The target is a Rid family hydrolase from Pseudomonadota.

Target sequence: MSTPVPMHRFINPPGLYDPAPNGYSHVAMAEGALRLVHVAGQGGEDAGGRLPDDFDAQVAQALWNLQLALAAAGAGPEHVLKLTLLVVDHSQARLASVSGALKALWGALPTPACTLIPVPRLALDGMLFEIDAMAAVPLAPSPAGGFAARLS

Starting minibinder sequence: MSYEILSKRYEDVNGWRFLVVAILIEGEEKPRKLYFNAEDATEEEIKRRIEEFVSAVEENRRR

Folding the sequences together gives this model.
């Protein structure tokens, strides 16, 4: 029968510069019955709490940690609406590195809205990068009162 | 929980080399893509990370 209305839209208004080369969208929105998912900031630590020294290694591990956290809530990158990036000792080189990693992870998927914040330090010594996310996951229609039965 | 590896391929994007693994998890209609930094990805590490991911999905299903 009928399926739920598509939940996620990504919008780059004509009056704003084109953000796609930088790997994000200006606006992300979701409508309908949704599970809201907030992922706490993910740093580059592994399951044992070990943290690599290298910035790119921390980014890679943080993105892996993000994938795990999303999965635990029934979400994936396609459900993410907003990312926040926290970067110690920010530079154009670190911007390019992070942007490249995000573009690789999202691939052909619509990219989330994104804010990058340079910070003096993060919660633990040696942390160079942290990423959090907000996602929305479509809920299945109720079996007792399915969409088709409730048309008005 | 059962899963099937559908593909593994390297992607080079903007200076990053990822190993991208597509898996199909039991009970799901669409494959999932897992992204690993290829420079550190041994076969043992790939297996361990896939199992971690599948465990996270399994944990969500129990809730």
């Amino acid at each position: 029968m009928s399926t739920p209305v598509p939940m996620h839209r990504f919008i780059n208004p004509p009056g704003l510069y084109d953000p796609a080369p930088n790997g994000y969208s200006h606006v992300a929105m979701a409508e309908g019955a949704l599970r809201l998912v907030h992922v706490a900031g993910q740093g580059g630590e592994d399951a044992g709490g070990r943290l690599p020294d290298d910035f790119d290694a921390q980014v890679a591990q943080a993105l892996w940690n993000l994938q795990l956290a999303l999965a635990a809530a029934g979400a994936g990158p396609e459900h993410v609406l907003k990312l926040t990036l926290l970067v110690v000792d920010h530079s154009q080189a670190r911007l390019a590195s992070v942007s490249g990693a995000l573009k690789a992870l999202w691939g052909a998927l619509p990219t989330p809205a994104c804010t990058l914040i340079p910070v003096p330090r993060l919660a633990l010594d040696g942390m160079l990068f942290e990423i959090d996310a907000m996602a929305a996951v479509p809920l299945a229609p109720s079996p007792a009162g399915g969409f088709a039965a409730r048309l008005s | 929980m059962s899963y099937e590896i559908l593909s593994k391929r390297y992607e080079d994007v903007n200076g990053w080399r990822f190993l991208v693994v597509a898996i199909l998890i039991e009970g799901e209609e669409k494959p999932r893509k897992l992204y690993f930094n290829a420079e550190d990805a041994t076969e043992e590490e790939i297996k361990r990370r896939i199992e971690e991911f599948v465990s996270a999905v399994e944990e969500n299903r129990r809730r």

All structures and binding effects here are model predictions, and experiments might show something different.

The starting binder, our first template, has no reliable placement on the target, so its helix residue Asn60 has no assignable contacts. What does Asn60→His do to affinity?

Prediction: It leaves affinity about the same, and the template stays. The variant also lacks a dependable pose.

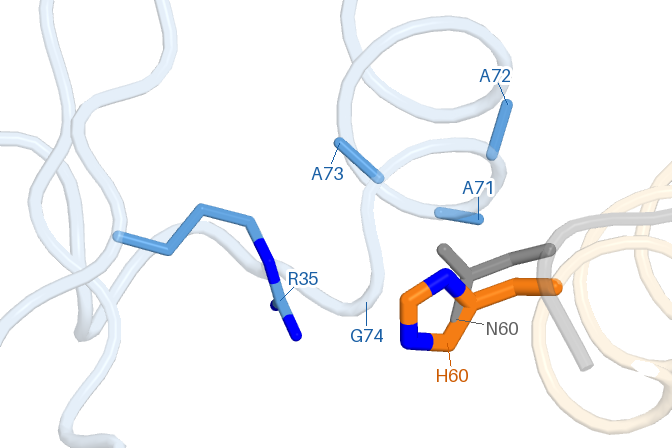
Binder Asn60→His, with the old side chain gray, the new one orange, and target residues, including Ala71, Ala72 and Ala73, blue. Here and below, any dashes link polar atoms that lie close in one sampled model; only those that persist from model to model count as bonds in the text.

Tyr35→Pro alters the binder's third strand, while Phe53→Tyr and Asn60→Ala alter its helix, all at positions without known partners. Does this variant retain less affinity than the template?

Prediction: Yes, it retains less and is dropped. Neither design is placed firmly enough for contacts to explain why.

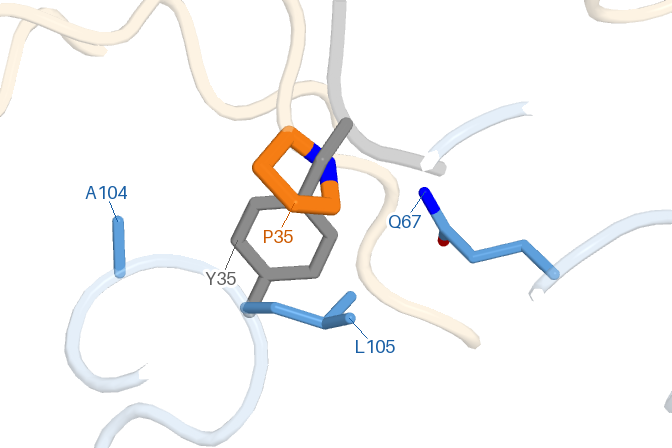
Binder Tyr35→Pro near target Gln67, Ala104 and Leu105.

Do Tyr35→Pro and Asn60→Ala, now with Ala56→Val in the helix, make the still unplaced binder stickier?

Prediction: No, it is about equally sticky, and the template stands. Its position on the target remains uncertain.

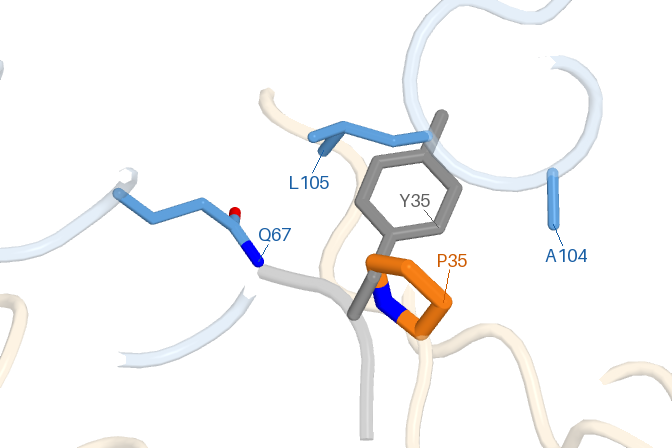
Binder Tyr35→Pro with target Gln67, Ala104 and Leu105.

Binder Arg32 and Tyr35 lie in the third strand, with no established contacts. Do Arg32→Gly and Tyr35→Ala strengthen or weaken the complex?

Prediction: They weaken it and are discarded. There is still no trustworthy interface to interpret, though glycine and alanine generally support strands poorly.

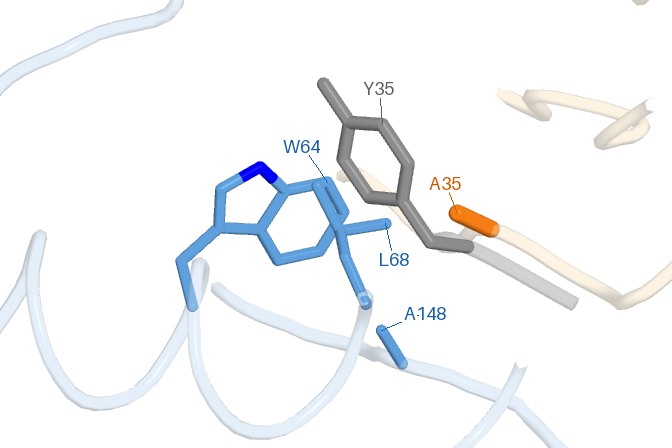
Binder Tyr35→Ala near target Trp64, Leu68 and Ala148, with the old binder laid onto the new pose.

The binder's third-strand Leu34 and Phe36, like its Asn60, have no defined partners. What happens to affinity when Leu34→Val, Phe36→Met and Asn60→Ala are introduced?

Prediction: Affinity rises, and this variant becomes the template. A credible pose appears, with binder Val34 and Met36 against target Trp64, and binder Ala60 against target Ala72 and Ala73. Valine favors strands, and flexible methionine may mold around the tryptophan ring. Asn60→Ala brought no gain in earlier combinations, which hints at the strand pair without isolating it.

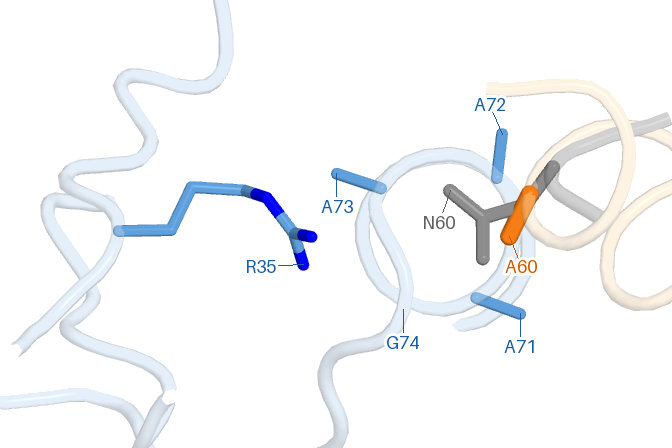
Binder Asn60→Ala beside target Ala71, Ala72 and Ala73.

Binder loop residue Asn14 touches target Gly100. Binder Tyr35 rests on target Leu105 and makes a backbone hydrogen bond to Gln67. Are Asn14→Glu and Tyr35→Phe estimated to strengthen, weaken or preserve binding?

Prediction: They strengthen it, by this estimate, and both are carried forward. The old contacts persist, while Glu14 adds packing and a salt bridge with target Lys103, and Phe35 reaches target Ala104. Charge pairing, a less polar ring on a nonpolar patch, or both could be responsible.

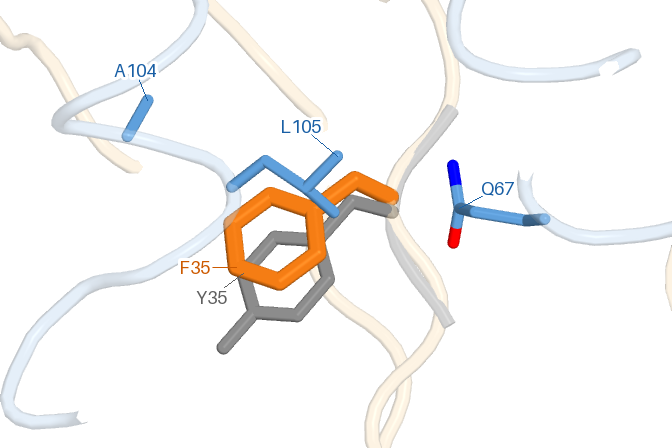
Binder Tyr35→Phe beside target Gln67, Ala104 and Leu105.

Binder Lys33 grazes target Gln67, Phe35 contacts target Gln67, Ala104 and Leu105, and binder Ala56 meets target Ala71 and Ala72. What do Lys33→Arg, Phe35→Pro and Ala56→Val do to affinity?

Prediction: They raise it, giving a new template. Arg33 hydrogen-bonds to the backbone of target Ala104 and Leu105. Pro35 keeps the backbone bond and lies against target Gln67 and Leu105, while the larger Val56 also reaches target Leu68. The same proline and valine brought no gain earlier, so they may need a settled pose or the accompanying arginine.

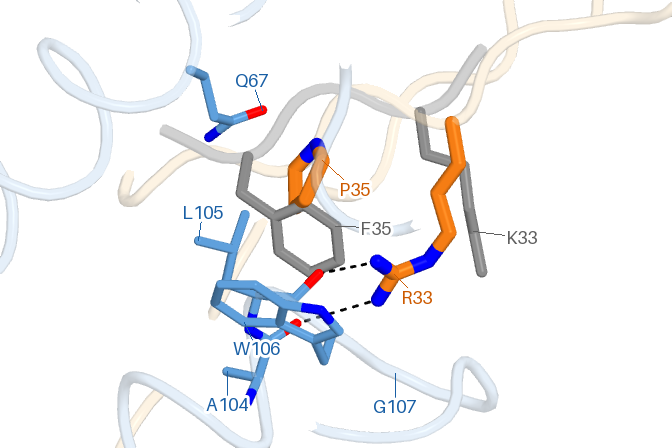
Binder Phe35→Pro and Lys33→Arg near target Gln67, Ala104 and Leu105.

In the binder's sheet, Val13 touches target Lys103 and Ala104, Phe18 covers target Ala104 and Leu105, and Arg33 bonds to the latter pair's backbone. Does a variant with Val13→Leu, Phe18→Val and Arg33→Gln retain less affinity?

Prediction: Yes, it retains less, so the template stays. Leu13 and Val18 touch only target Ala104, and Gln33 finds no lasting partner. Thinner coverage of this helix end is the likely cost, though the replacements cannot be judged separately.

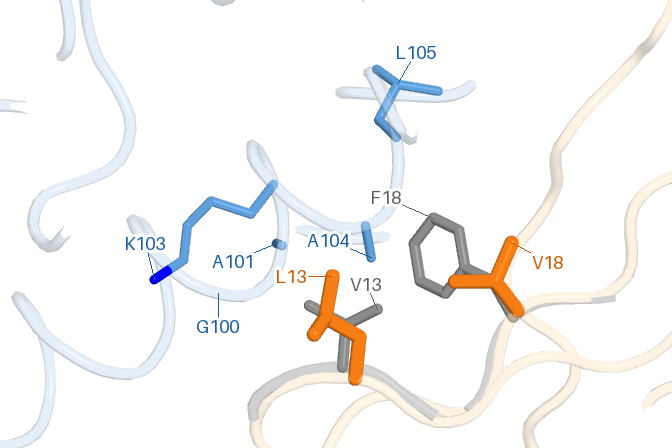
Binder Val13→Leu and Phe18→Val near target Lys103, Ala104 and Leu105.

Binder Arg33 bonds to the backbone of target Ala104 and Leu105, and binder Pro35 sits against target Gln67 and Leu105. Do Arg33→Gln and Pro35→Asp make the binder stickier?

Prediction: No, it is less sticky, and neither is kept. Gln33 loses those bonds and only brushes target Gln67. Asp35 retains the backbone bond to Gln67 and the Leu105 contact. The missing bonds, or a charge placed beside leucine, may explain the decline.

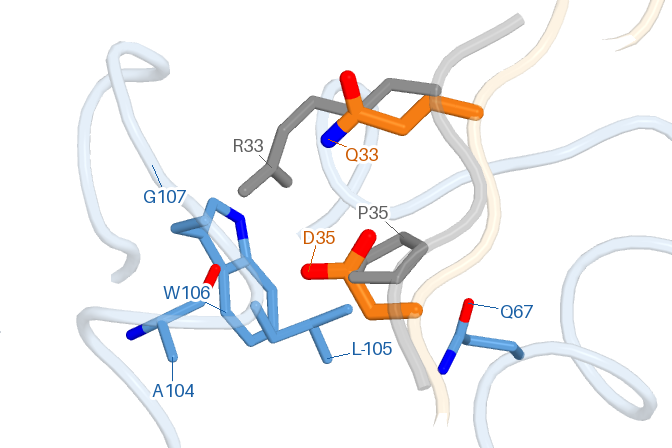
Binder Pro35→Asp and Arg33→Gln near target Gln67, Ala104 and Leu105.

Leu19, in the binder's second strand, makes no persistent contact with the target. Does Leu19→Ala strengthen or weaken the complex?

Prediction: It strengthens the complex and joins the template. Ala19 has no regular target partner either, so contacts do not explain the gain. An indirect effect on the binder's fold is possible.

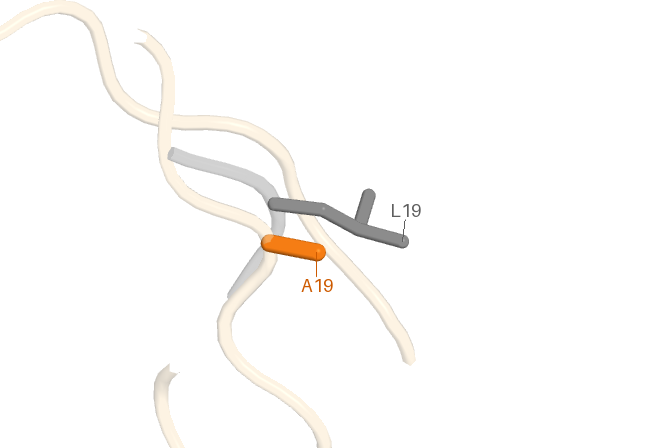
Binder Leu19→Ala, with no target residue close enough to draw.

Arg62, at the end of the binder's helix, likewise has no stable target partner. What happens to affinity with Arg62→Lys?

Prediction: Affinity holds about steady, and the template is unchanged. Lys62 keeps the positive charge and also stays out of the interface, probably explaining the indifference.

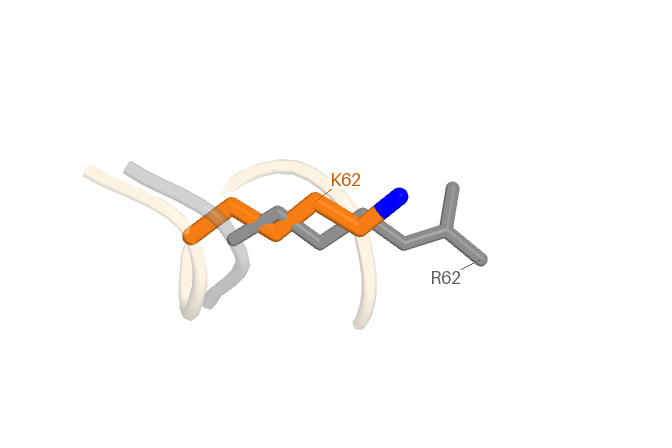
Binder Arg62→Lys, with no target residue within drawing range.

Binder loop residue Lys30 skims target Ala148, and binder Arg33 bonds to the target backbone. In the binder's helix, Phe53 lies on target Trp64, Leu68 and Ala71, while Arg62 is unengaged. Are Lys30→Ala, Arg33→Ala, Phe53→Tyr and Arg62→Lys estimated to strengthen, weaken or preserve binding?

Prediction: They strengthen it, by this estimate, and all enter the template. Ala33 gives up the hydrogen bonds but nestles against Phe147, Arg150 and Leu151 in the target's C-terminal segment. Binder Arg9 now bonds to the backbone of that Arg150 and Leu151, despite the nearby like charge. Ala30 lightly brushes target Ala144 and Gly145, Tyr53 keeps the same partners, and Lys62 remains free. A small residue at 33 plausibly makes room for the segment, although no variant tests it alone.

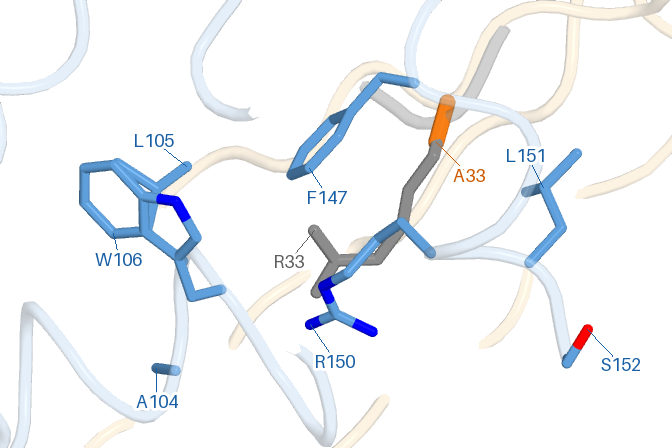
Binder Arg33→Ala with target Ala104, Leu105, Phe147, Arg150 and Leu151.

Trp16, in the binder's second strand, spans target Asp56, Val59, Ala60, Gly100 and Ala101 and hydrogen-bonds to the backbone of target Ser97. What does Trp16→Tyr do to affinity?

Prediction: It reduces affinity sharply and is rejected. Tyr16 keeps the hydrogen bond but loses target Asp56, Val59 and Ala60. Other contacts also lapse, including binder Arg49's bond to target Gln61. Tryptophan's fused rings apparently bridge two target helices in a way tyrosine cannot.

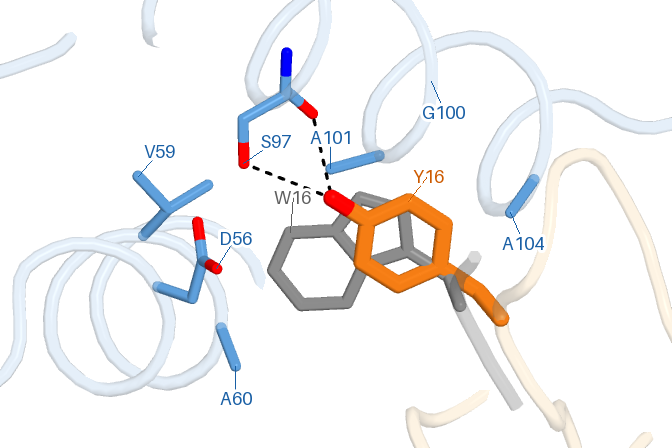
Binder Trp16→Tyr among target Asp56, Val59, Ala60, Ser97, Gly100 and Ala101.

Binder Pro35 now touches target Leu105 and Phe147, alongside its backbone bond to Gln67. Does the Pro35→Phe variant retain less affinity than the template?

Prediction: Yes, far less, so proline stays. Phe35 keeps the bond and meets target Leu63, Ala104 and Leu105, but the binder shifts. Its Arg9 loses the bonds to the C-terminal segment, and its Glu11 loses a salt bridge to target Arg150. Phenylalanine served in an earlier template, so its bulk probably becomes a problem once that segment lies alongside.

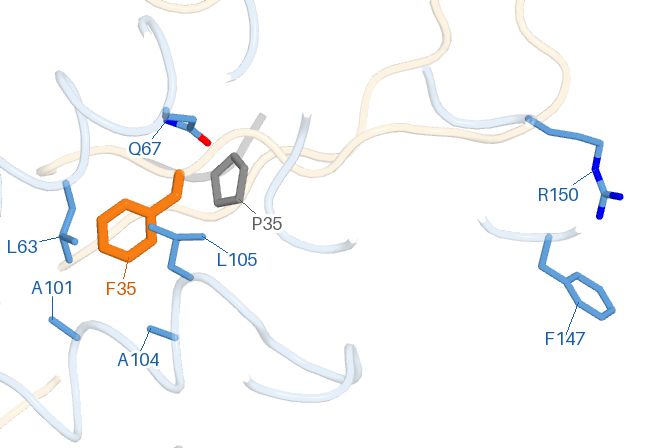
Binder Pro35→Phe with target Leu63, Gln67, Leu105 and Phe147.

Binder Phe18 covers target Ala104 and Leu105, binder Val20 meets target Arg150, and binder Tyr53 rests on target Trp64, Leu68 and Ala71. Do Phe18→Ala, Val20→Ala and Tyr53→Leu make the binder stickier?

Prediction: No, it is much less sticky, and the template stands. Neither alanine holds a target contact, and Leu53 trades target Ala71 for Gln67. The pose moves, and binder Arg9 loses its bonds to the target backbone. Removing so much nonpolar surface probably undermines the fit.

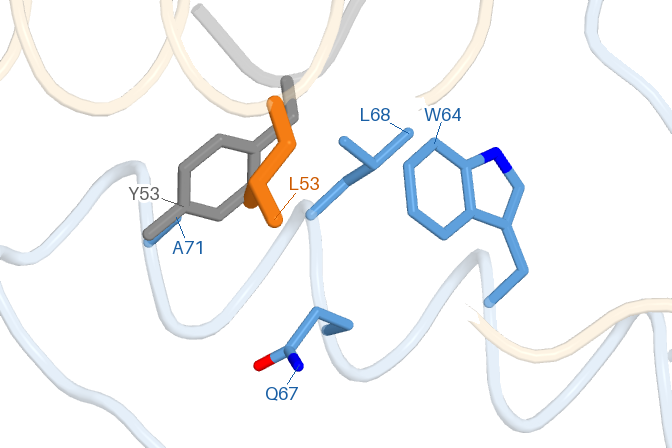
Binder Tyr53→Leu beside target Trp64, Gln67, Leu68 and Ala71.

Binder Glu11 and Glu14 form salt bridges with target Arg150 and Lys103, respectively, while binder helix residue Val57 grazes target Ala71. Do Glu11→Leu, Glu14→Lys and Val57→Leu strengthen or weaken the complex?

Prediction: They weaken it greatly and are discarded. The binder can no longer be placed reliably. Removing both acids and putting lysine opposite lysine is a likely cause, although Leu57 may contribute.

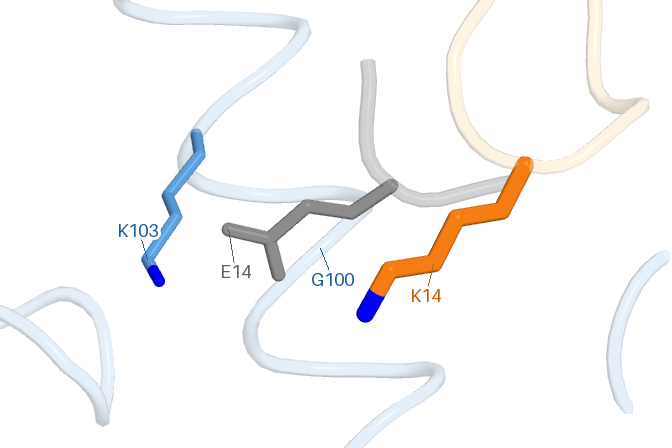
Binder Glu14→Lys near target Gly100 and Lys103, with the variant laid onto the earlier design's pose.

Binder Arg9, in the first strand, bonds to the backbone of target Arg150 and Leu151, and binder Val20 touches that Arg150. Binder helix residue Glu52 hydrogen-bonds to target Trp64 and leans on Leu68. What happens to affinity with Arg9→Phe, Val20→Trp and Glu52→Phe?

Prediction: Affinity falls steeply, and none is kept. Phe9 has no lasting partner, Trp20 only skims target Ala104 and Leu105, and Phe52 retains just target Leu68. Phenylalanine side chains cannot supply the lost hydrogen bonds, and tryptophan may be too large beside the C-terminal segment.

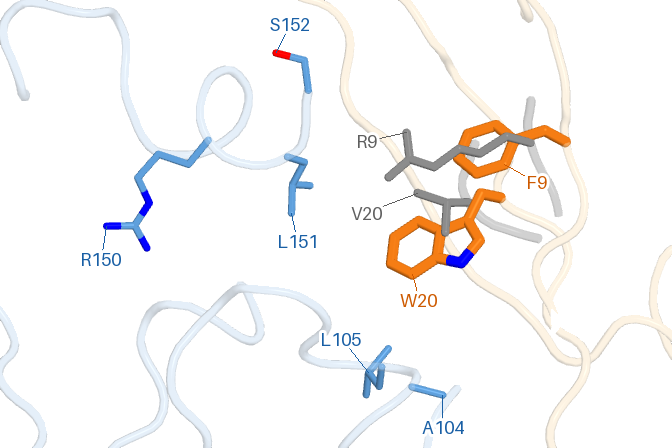
Binder Val20→Trp and Arg9→Phe near target Ala104, Leu105, Arg150 and Leu151.

Binder Arg9 holds the backbone of target Arg150 and Leu151, and binder Ala30 brushes target Ala144 and Gly145. Binder helix residue Arg49 bonds to target Gln61 and lies on Trp64. Are Arg9→Glu, Ala30→Ile and Arg49→Phe estimated to strengthen, weaken or preserve binding?

Prediction: They weaken it, by this estimate, and the template stays. Glu9 makes no sustained contact, although its charge might seem to suit target Arg150. Ile30 remains peripheral, and Phe49 keeps target Trp64 but loses Gln61. The arginines probably matter as hydrogen-bond donors, a role neither new side chain fills.

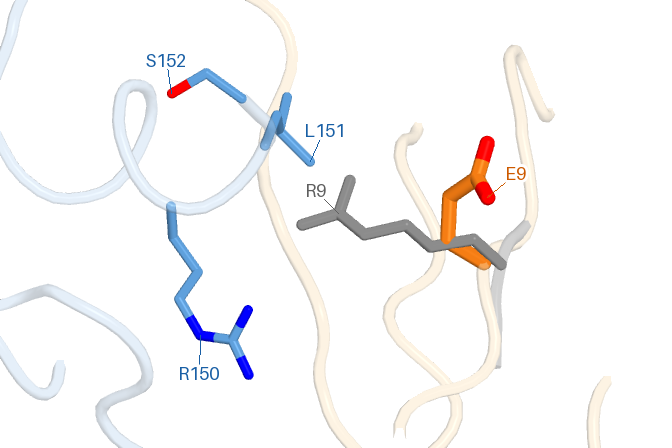
Binder Arg9→Glu near target Arg150, Leu151 and Ser152.

The best design is the template completed by Lys30→Ala, Arg33→Ala, Phe53→Tyr and Arg62→Lys. It also inherits Glu14, Ala19, Val34, Pro35, Met36, Val56 and Ala60. Its interface is confidently modelled, and it is predicted to bind far better than the start.

Final sequence: MSYEILSKRYEDVEGWRFAVVAILIEGEEAPRAVPMNAEDATEEEIKRRIEEYVSVVEEARKR

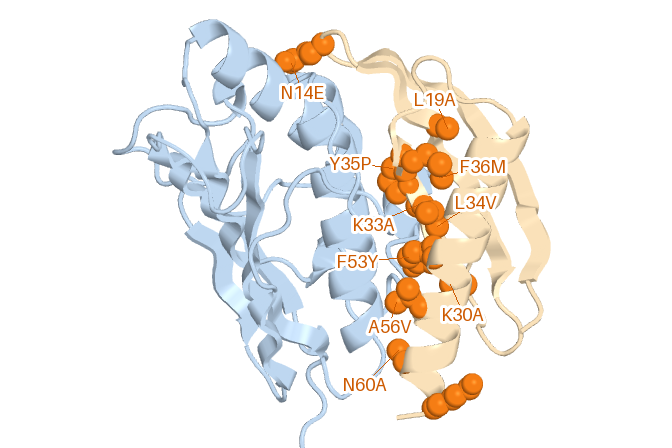
The whole final complex, with the target pale blue, the binder pale orange, and side chains that differ from the start as orange spheres.

Against this target, the predictions favor nonpolar packing supported by well-placed polar groups. Binder Trp16 should bridge the target helices bearing Val59 and Ala101, with binder Val13 and Phe18 covering the patch around target Ala104. Binder Val34, Met36 and an aromatic residue at 53 suit target Trp64, while compact binder Val56 and Ala60 suit the surface near target Ala72. Small binder residues, Val20, Ala33 and Pro35, appear to accommodate the target's C-terminal segment. Binder Ala19 is also favored, for reasons the contacts do not reveal.

The favored polar groups are acids at binder 11 and 14, facing target Arg150 and Lys103, and hydrogen-bonding side chains at binder 9, 49 and 52. Most of these preferences come from combined replacements and remain tentative. The predictions argue most directly against tyrosine at binder 16 and a return to phenylalanine at 35. They also discourage trimming the hydrophobic contacts at 18 and 20, removing the salt bridges, and trading hydrogen bonds for aromatic bulk.